# Side-chain changes at an antibody interface with ribosomal protein uS17

The target was the bacterial small ribosomal subunit protein uS17: MSKKILKGKVVSAKMQKTVVVAVELPKKHPIYGKMVKNTRRFKARIDNPIKEGDEVVIEECRPLSKEVTWIVTENLSEGKK

The starting binder was an antibody Fv: VH: QVQLQESGPGLVKPSETLSLTCTVSGFSVTQYKLHWVRQAPGKGLEWLGVIDKKGNTDYNTPFTSRLTISVDTSKNQFSLKLSSVTAADTAVYYCARSGAGNLDHWGQGTLVTVSS VL: EIVLTQSPDFQSVTPKEKVTITCRASQSVGSALHWYQQKPDQSPKLLIKHADYLQSGIPSRFSGSGSGTDFTLTINSLEAEDAATYYCQQGYTYPLTFGQGTKLEIK

Structure prediction before any mutation:
């Protein structure tokens, strides 16, 4: 039951109630040993409007659709600062 | 305004069940993930488990057979039961909440001593 | 289980100096790394969330950085009130885990 929690940047907010979030997951190259960029994109359900460029926290959930397996749990770019 | 408060017996005999309640105000127990964390005297923090907004639980591996976390929505409380305690379970017990895995509010903690 | 190793375990520091505490994770936690301050006989207090976001009400002399496996908490100009034990915690996956703690004292 290990659900992942990730921080990323919204790169698309054109879909209804769903955003695309880009997450940087740098990893050590399995052969060469140096750190390489590893950016992944996730579709996440939203409850409130979220803009491109917002930094958000997403949590893994049971699939809400075949492509949407994440939910936005926090918008770090909004009014809480 | 947001407060969490632990309560329960400060002394528990070995082999018995440790039972604690966290009373919450300023939010509903259905709005956040709810955690128990403990700290043995002079030691670091140890995460025990969580109950999510739907009532699903996750427990730290050493405690899966002994730990129960539950919620009482009518009293706005959640609880911990840890069975078959030993002296190693002597600690300050904290309740805390999270939304995204960071524990943003904690109770004051309550010391539980396991002693013959 | 993700093990977090802090460095140093203990540091005695002169006021006004810069303090750096590190946290190394046994595997990547992305940015899901949080920092807490605990003063004697008090509960922990969240300082930094998600590697580098300062919690509301925390002085700006505190900052955090890092991603993946290597993270740093920085206190830019130490004040006497900052004497405490500091913990990192990963919130990436269950079980949630804490570092062993770093105790700061004032010289």
């Amino acid at each position: 039951m290990s659900k992942k929690i990730l921080k990323g940047k919204v790169v698309s907010a054109k879909m209804q109630k769903t955003v695309v979030v880009a997450v940087e997951l740098p990893k050590k190259h399995p052969i060469y040993g140096k750190m390489v960029k590893n950016t992944r994109r996730f579709k996440a359900r939203i409850d409130n409007p979220i803009k491109e460029g917002d930094e958000v926290v997403i949590e893994e959930c049971r699939p809400l659709s075949k492509e949407v397996t994440w939910i936005v749990t926090e918008n770090l770019s909004e009014g809480k600062k | 305004q947001v407060q969490l408060q632990e309560s329960g017996p400060g002394l528990v005999k070995p082999s018995e069940t440790l039972s604690l309640t966290c009373t919450v105000s300023g939010f509903s127990v259905t709005q956040y993930k709810l955690h128990w964390v403990r700290q043995a005297p002079g030691k670091g923090l140890e995460w025990l488990g969580v109950i999510d907004k739907k009532g699903n639980t996750d427990y730290n591996t050493p405690f899966t057979s002994r730990l129960t976390i539950s919620v009482d929505t009518s009293k706005n409380q959640f609880s911990l039961k840890l069975s078959s305690v030993t002296a190693a379970d002597t600690a300050v017990y904290y309740c805390a909440r999270s939304g995204a895995g960071n524990l943003d509010h904690w109770g004051q903690g309550t010391l539980v001593t396991v002693s013959s | 289980e993700i093990v977090l190793t802090q460095s140093p375990d203990f540091q005695s520091v002169t006021p006004k100096e810069k303090v750096t505490i590190t946290c190394r994770a046994s595997q990547s936690v992305g940015s899901a790394l949080h920092w807490y301050q605990q003063k004697p006989d008090q509960s922990p207090k969240l300082l930094i969330k998600h590697a580098d976001y300062l919690q509301s009400g925390i002085p700006s002399r505190f900052s955090g950085s890092g991603s993946g496996t290597d993270f740093t908490l920085t206190i830019n100009s130490l004040e006497a009130e900052d004497a405490a034990t500091y913990y990192c915690q990963q919130g990436y996956t269950y079980p949630l885990t804490f570092g062993q703690g770093t105790k700061l004292e004032i010289k």

The site comprised target strand residues Ile5, Leu6, Lys7, Val57, Glu59, Thr73 and Glu74, with loop residues Ser2, Lys3, Lys4 and Leu76. At the start, salt bridges joined heavy Lys33 to target Glu59, light Lys49 to target Glu74, and light Asp52 to target Lys7. Numbering is sequential along each chain and follows no antibody scheme.

All structures and binding effects described here were computed rather than measured. Each trial was compared with its parent, the best design up to that point.

## The light-chain loops and CDR-H3

Trial 1 put phenylalanine in place of light Ala32, tryptophan in place of light His50 and leucine in place of light Thr93, and predicted affinity decreased. His50 had hydrogen-bonded to target Lys7 and Glu74 while resting against Val57 and Leu76, and light Thr93 had bonded to target Ser2 and Lys4. The variant could not be placed reliably, so crowding and lost hydrogen bonds were only possible explanations.

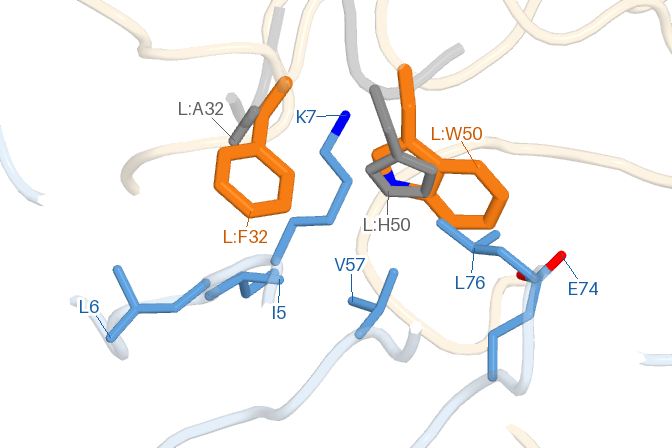
Tryptophan in place of light His50 and phenylalanine in place of light Ala32 near target Ile5, Lys7 and Glu74, with old side chains gray, new ones orange and target residues blue. The close-ups each come from a single predicted structure, whose polar contacts are dashed; the discussion ignores those that don't recur across predictions.

In trial 2, isoleucine in place of heavy Gly99 and serine in place of heavy Ala100 gave a predicted gain. Where the old residues had only grazed the surface, Ile99 lay against target Thr73, and Ser100 met target Val57 and hydrogen-bonded to Thr73 and Glu74. The added hydrocarbon, the new hydroxyl or both may have helped. Both changes were carried forward.

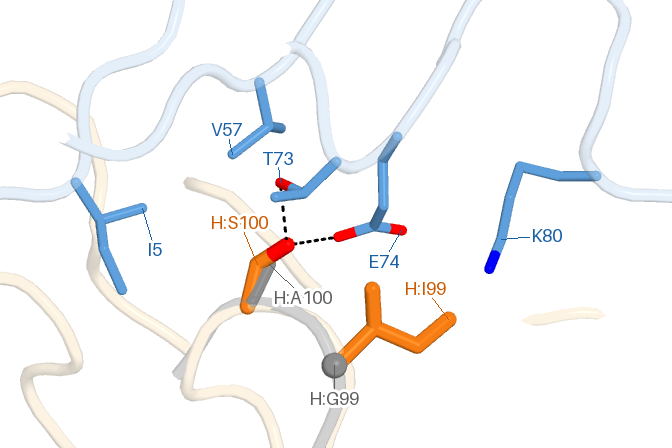
Isoleucine and serine at heavy positions 99 and 100, beside target Val57, Thr73 and Glu74.

With asparagine in place of heavy Ser100 and histidine in place of heavy Asn102, trial 3 underperformed in silico. Asn100 kept serine's hydrogen-bond partners and also reached target Ile5, while position 102 stayed at the fringe of target Glu74. The contacts did not explain the loss.

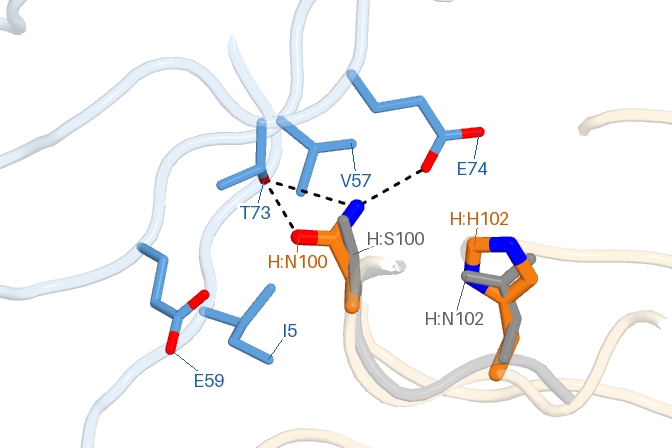
Asparagine and histidine at heavy positions 100 and 102, near target Ile5, Thr73 and Glu74.

Lysine in place of heavy Ser100, in trial 4, was predicted to diminish binding sharply. No dependable complex emerged, but a long, charged chain probably fitted poorly where a small hydroxyl had bonded to target Thr73 and Glu74.

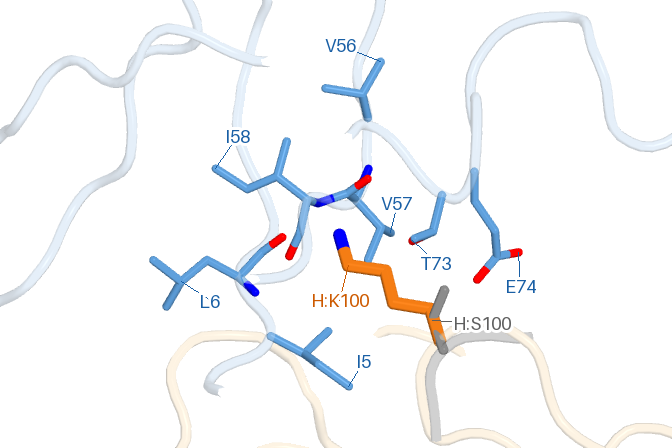
Lysine at heavy position 100, overlaid on the parent's pose among target Ile5, Val57, Thr73 and Glu74.

## Around target Leu76, Lys7 and Ser2

Trial 5 put methionine in place of light Tyr53, and predicted affinity increased. Tyrosine had contacted target Glu55 and Leu76, hydrogen-bonding to the former, whereas methionine kept only Leu76. Light His50 exchanged its backbone hydrogen bond with target Lys7 for packing, while light Ser31 eased away from that lysine and heavy Ile99 from target Thr73. A flexible nonpolar chain may have suited the leucine, although the contacts did not clearly account for the gain. Met53 was retained.

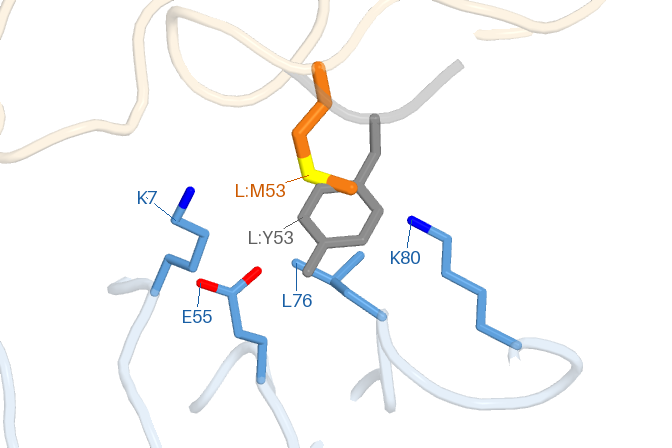
Methionine in place of light Tyr53, beside target Glu55 and Leu76.

Trial 6 combined asparagine in place of heavy Gly101, alanine in place of light Ser31 and leucine in place of light Tyr94, and it outperformed the parent in silico. Ala31 settled against target Lys7, Asn101 newly brushed target Ile5, and Leu94, like the tyrosine, scarcely reached target Ser2. Heavy Ile99 regained target Thr73, heavy Ser100 shifted from target Val57 to Ile5, and light His50 returned from packing to its backbone bond with target Lys7. No single change could be credited, and all three entered the new parent.

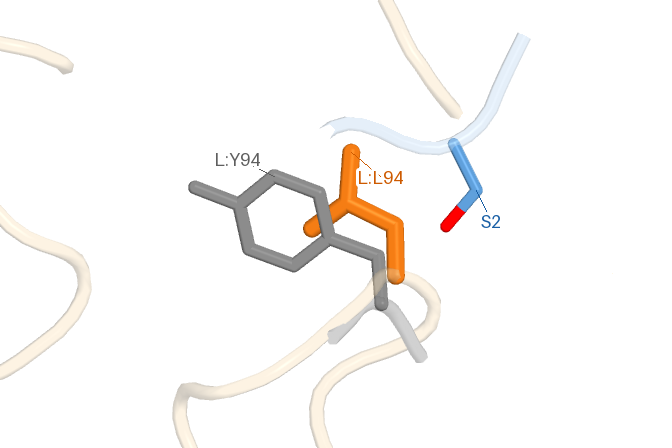
Leucine in place of light Tyr94, near target Ser2.

## Along target Lys4 to Leu6 and the adjoining strands

In trial 7, leucine in place of light Tyr92 caused a large predicted loss. The main-chain hydrogen bond with target Ile5 survived, but side-chain contact with target Lys4 and Leu6 disappeared. Closer contact between heavy Asn101 and target Ile5 did not compensate. The broad ring apparently covered a surface that leucine could not span.

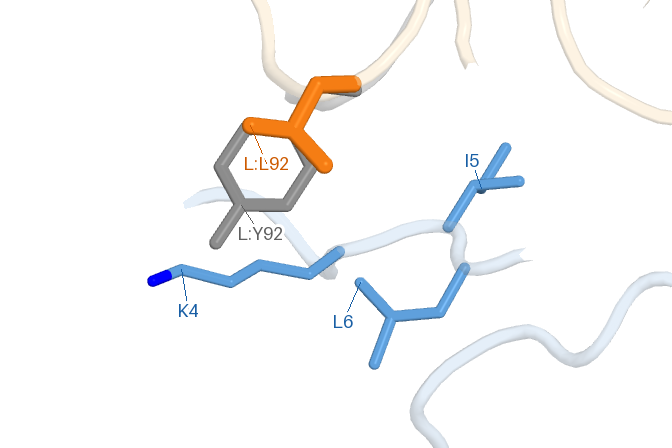
Leucine in place of light Tyr92, alongside target Lys4, Ile5 and Leu6.

Threonine in place of heavy Ser100, isoleucine in place of light Gly91 and lysine in place of light Tyr92 made the trial 8 variant far less likely to bind, by the model. Its placement was uncertain. Two branched side chains may have crowded target Ile5, and lysine replaced the ring with a positive charge where target Lys4 had lain.

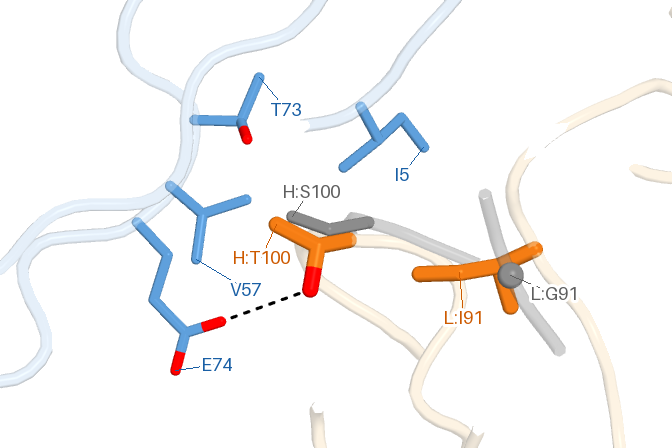
Threonine at heavy position 100 and isoleucine at light position 91, near target Ile5 and Thr73.

Valine in place of light Ala32 left predicted affinity about the same in trial 9. Alanine had only skimmed target Ile5, whereas valine rested on both Ile5 and Leu6. The extra contact brought no evident advantage, and alanine stayed.

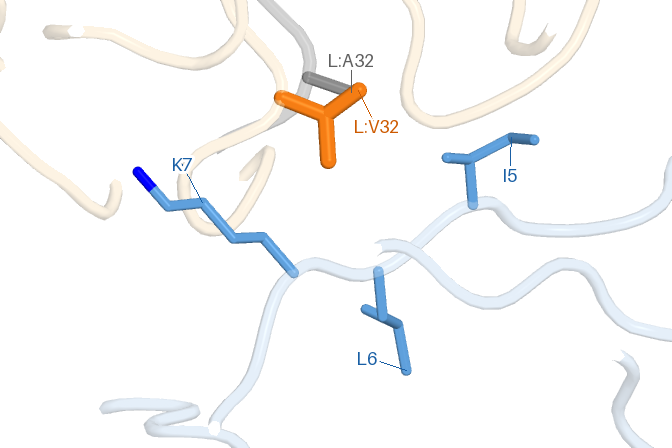
Valine in place of light Ala32, beside target Ile5, Leu6 and Lys7.

Trial 10 introduced lysine in place of heavy Asn102 and tryptophan in place of both light Lys49 and light Tyr92, and predicted affinity decreased steeply. No trustworthy structure resulted. Tryptophan could not reproduce the salt bridge from framework Lys49 to target Glu74, and whether position 92 would accept the larger ring alone remained unknown.

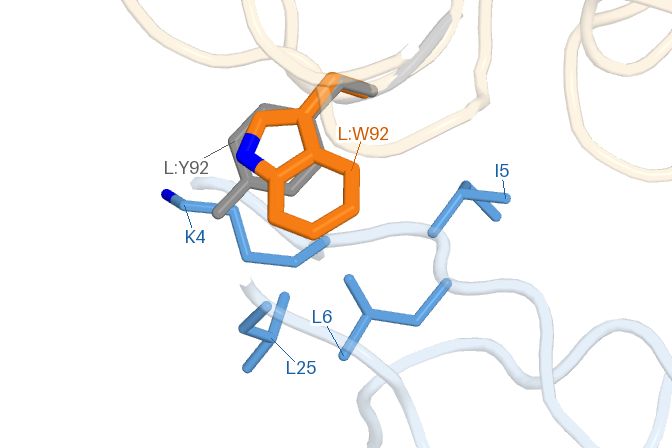
Tryptophan at light position 92, superimposed on the parent's pose near target Lys4, Ile5 and Leu6.

## Around target Thr73 and Glu74

Trial 11, with leucine in place of heavy Ser100 and tyrosine in place of both light His50 and light Thr93, greatly underperformed in silico. Ser100 and His50 had both hydrogen-bonded to target Glu74, and Thr93 to target Ser2. Larger residues plausibly disrupted these bonds, although the new geometry was unresolved.

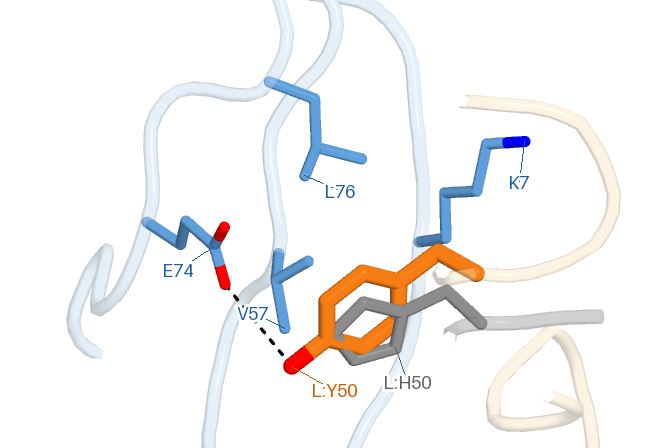
Tyrosine in place of light His50, among target Lys7, Val57, Glu74 and Leu76.

Tyrosine in place of heavy Ser100 and threonine in place of light Tyr92 produced a large predicted loss in trial 12. Without a credible complex, the cause could have been bulk beside target Thr73 and Glu74, removal of the ring from target Lys4 and Leu6, or both.

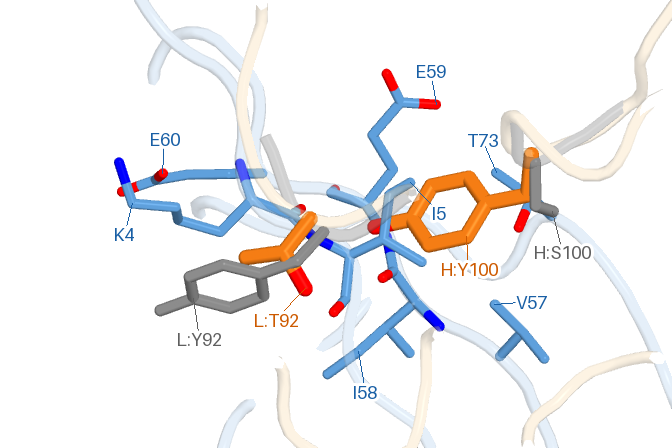
Tyrosine at heavy position 100 and threonine at light position 92, overlaid on the parent's pose near target Lys4, Ile5 and Thr73.

In trial 13, aspartate in place of heavy Asn102 made little predicted difference. Asparagine had hardly met target Glu74, and aspartate brought a like charge near it, while light His50 gained contact with target Lys7. Any repulsion seemed weak or offset, and the parent was kept.

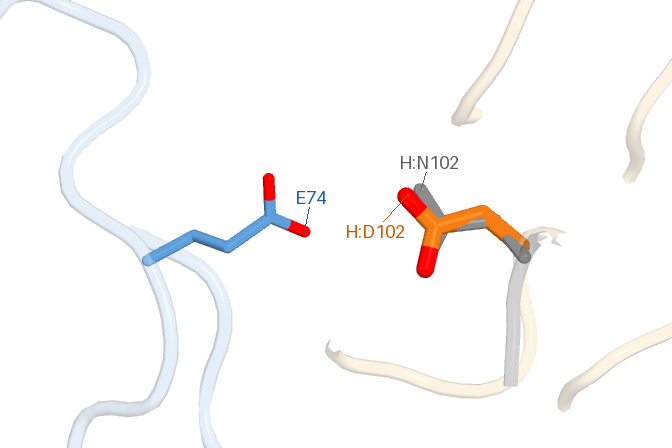
Aspartate in place of heavy Asn102, near target Glu74.

Trial 14 put alanine in place of heavy Ser100, serine in place of heavy Asn101 and leucine in place of light Tyr92, which together were predicted to diminish binding greatly. The variant had no well-defined pose. Alanine lacked serine's hydroxyl for bonding to target Thr73 and Glu74, but Leu92 had been very costly alone, so the heavy-chain contribution was unclear.

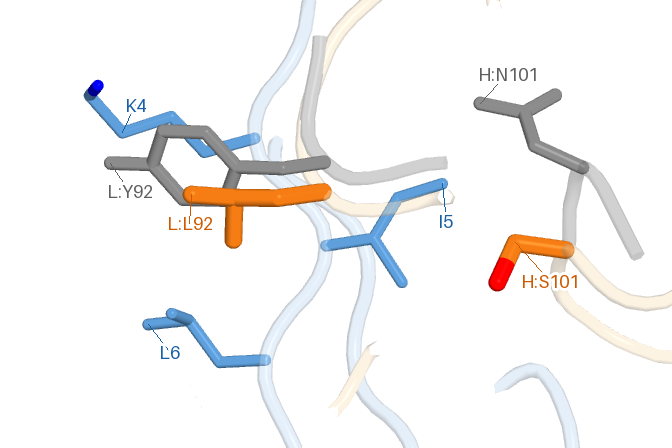
Leucine at light position 92 and serine at heavy position 101, beside target Lys4, Ile5 and Leu6.

## The charged contacts and CDR-L3

With glutamate in place of heavy Asp52 and leucine in place of light Met53, trial 15 roughly matched the parent in silico. Heavy Asp52 had formed a salt bridge with target Lys3, whereas the longer glutamate lay near the like charge of target Glu59. Leucine preserved the contact with target Leu76. The changes may have been neutral or may have cancelled, and neither was adopted.

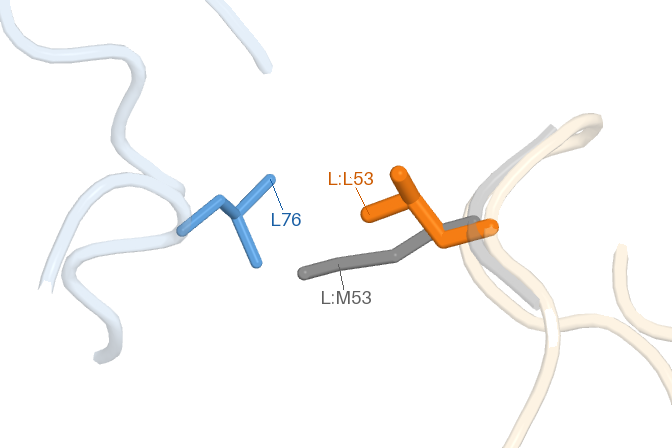
Leucine in place of light Met53, beside target Leu76.

In trial 16, glutamate in place of both light Ala31 and light Tyr92, with asparagine in place of light Lys49, decreased predicted affinity markedly. The original residues had met target Lys7, Lys4 and Glu74, respectively. Although the complex could not be modelled reliably, any attraction to the two lysines apparently failed to repay the lost ring and salt bridge.

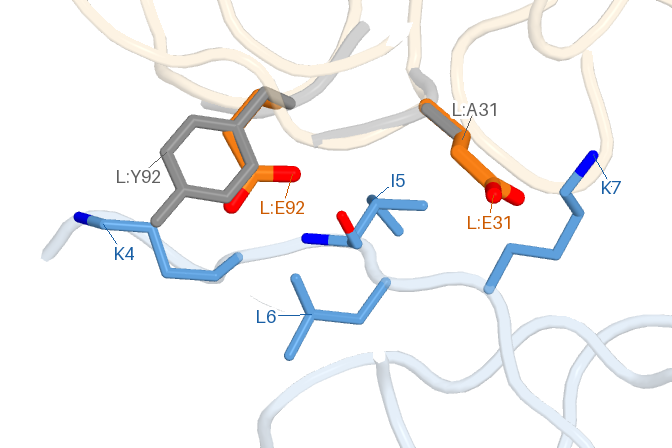
Glutamates at light positions 31 and 92, superimposed on the parent's pose along target Lys4 to Lys7.

Aspartate in place of light Gly91 and histidine in place of light Tyr92 left the trial 17 variant much less likely to bind, by the model. Its arrangement on the target was uncertain. Aspartate may have pushed a charge against nonpolar target Ile5, which glycine had only grazed, and histidine may have covered target Lys4 and Leu6 less well.

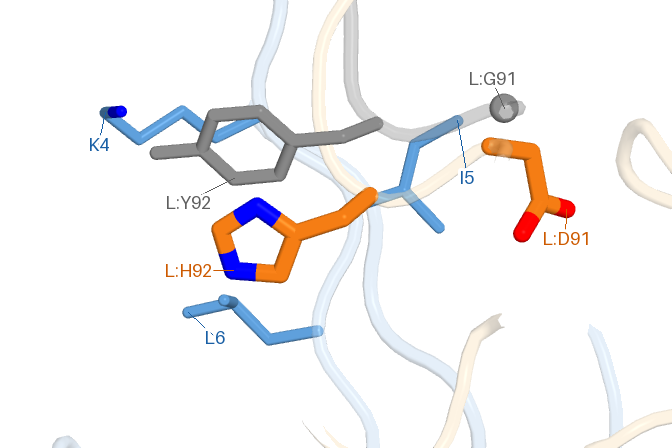
Aspartate and histidine at light positions 91 and 92, near target Lys4, Ile5 and Leu6.

## The interface as a whole

The best design overall came from trial 6: VH: QVQLQESGPGLVKPSETLSLTCTVSGFSVTQYKLHWVRQAPGKGLEWLGVIDKKGNTDYNTPFTSRLTISVDTSKNQFSLKLSSVTAADTAVYYCARSISNNLDHWGQGTLVTVSS VL: EIVLTQSPDFQSVTPKEKVTITCRASQSVGAALHWYQQKPDQSPKLLIKHADMLQSGIPSRFSGSGSGTDFTLTINSLEAEDAATYYCQQGYTLPLTFGQGTKLEIK

It carried heavy Ile99, Ser100 and Asn101 with light Ala31, Met53 and Leu94. It far outperformed the start in silico, and its interface was predicted with confidence.

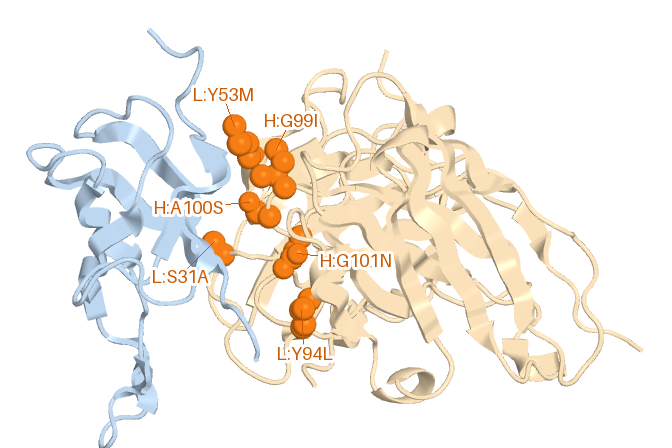
The whole final complex, with the target pale blue, the binder pale orange and side chains that differ from the start as orange spheres.

The predictions favored tyrosine at light position 92, covering target Lys4 and Leu6 while its backbone bonded to Ile5. They also favored a small hydroxyl-bearing residue, serine, at heavy position 100 for target Thr73 and Glu74, accompanied by nonpolar heavy Ile99. Light position 53 suited a nonpolar chain against target Leu76, and compact light Ala31 fitted beside target Lys7. Light His50 and Thr93 supplied hydrogen bonds, and salt bridges came from heavy Lys33 and Asp52 and light Lys49 and Asp52, although none of these six was varied alone.

Light position 32 tolerated valine and heavy position 102 aspartate, without predicted benefit. The changes to avoid were enlarging heavy Ser100 and replacing light Tyr92, since every variant that did either incurred a predicted loss.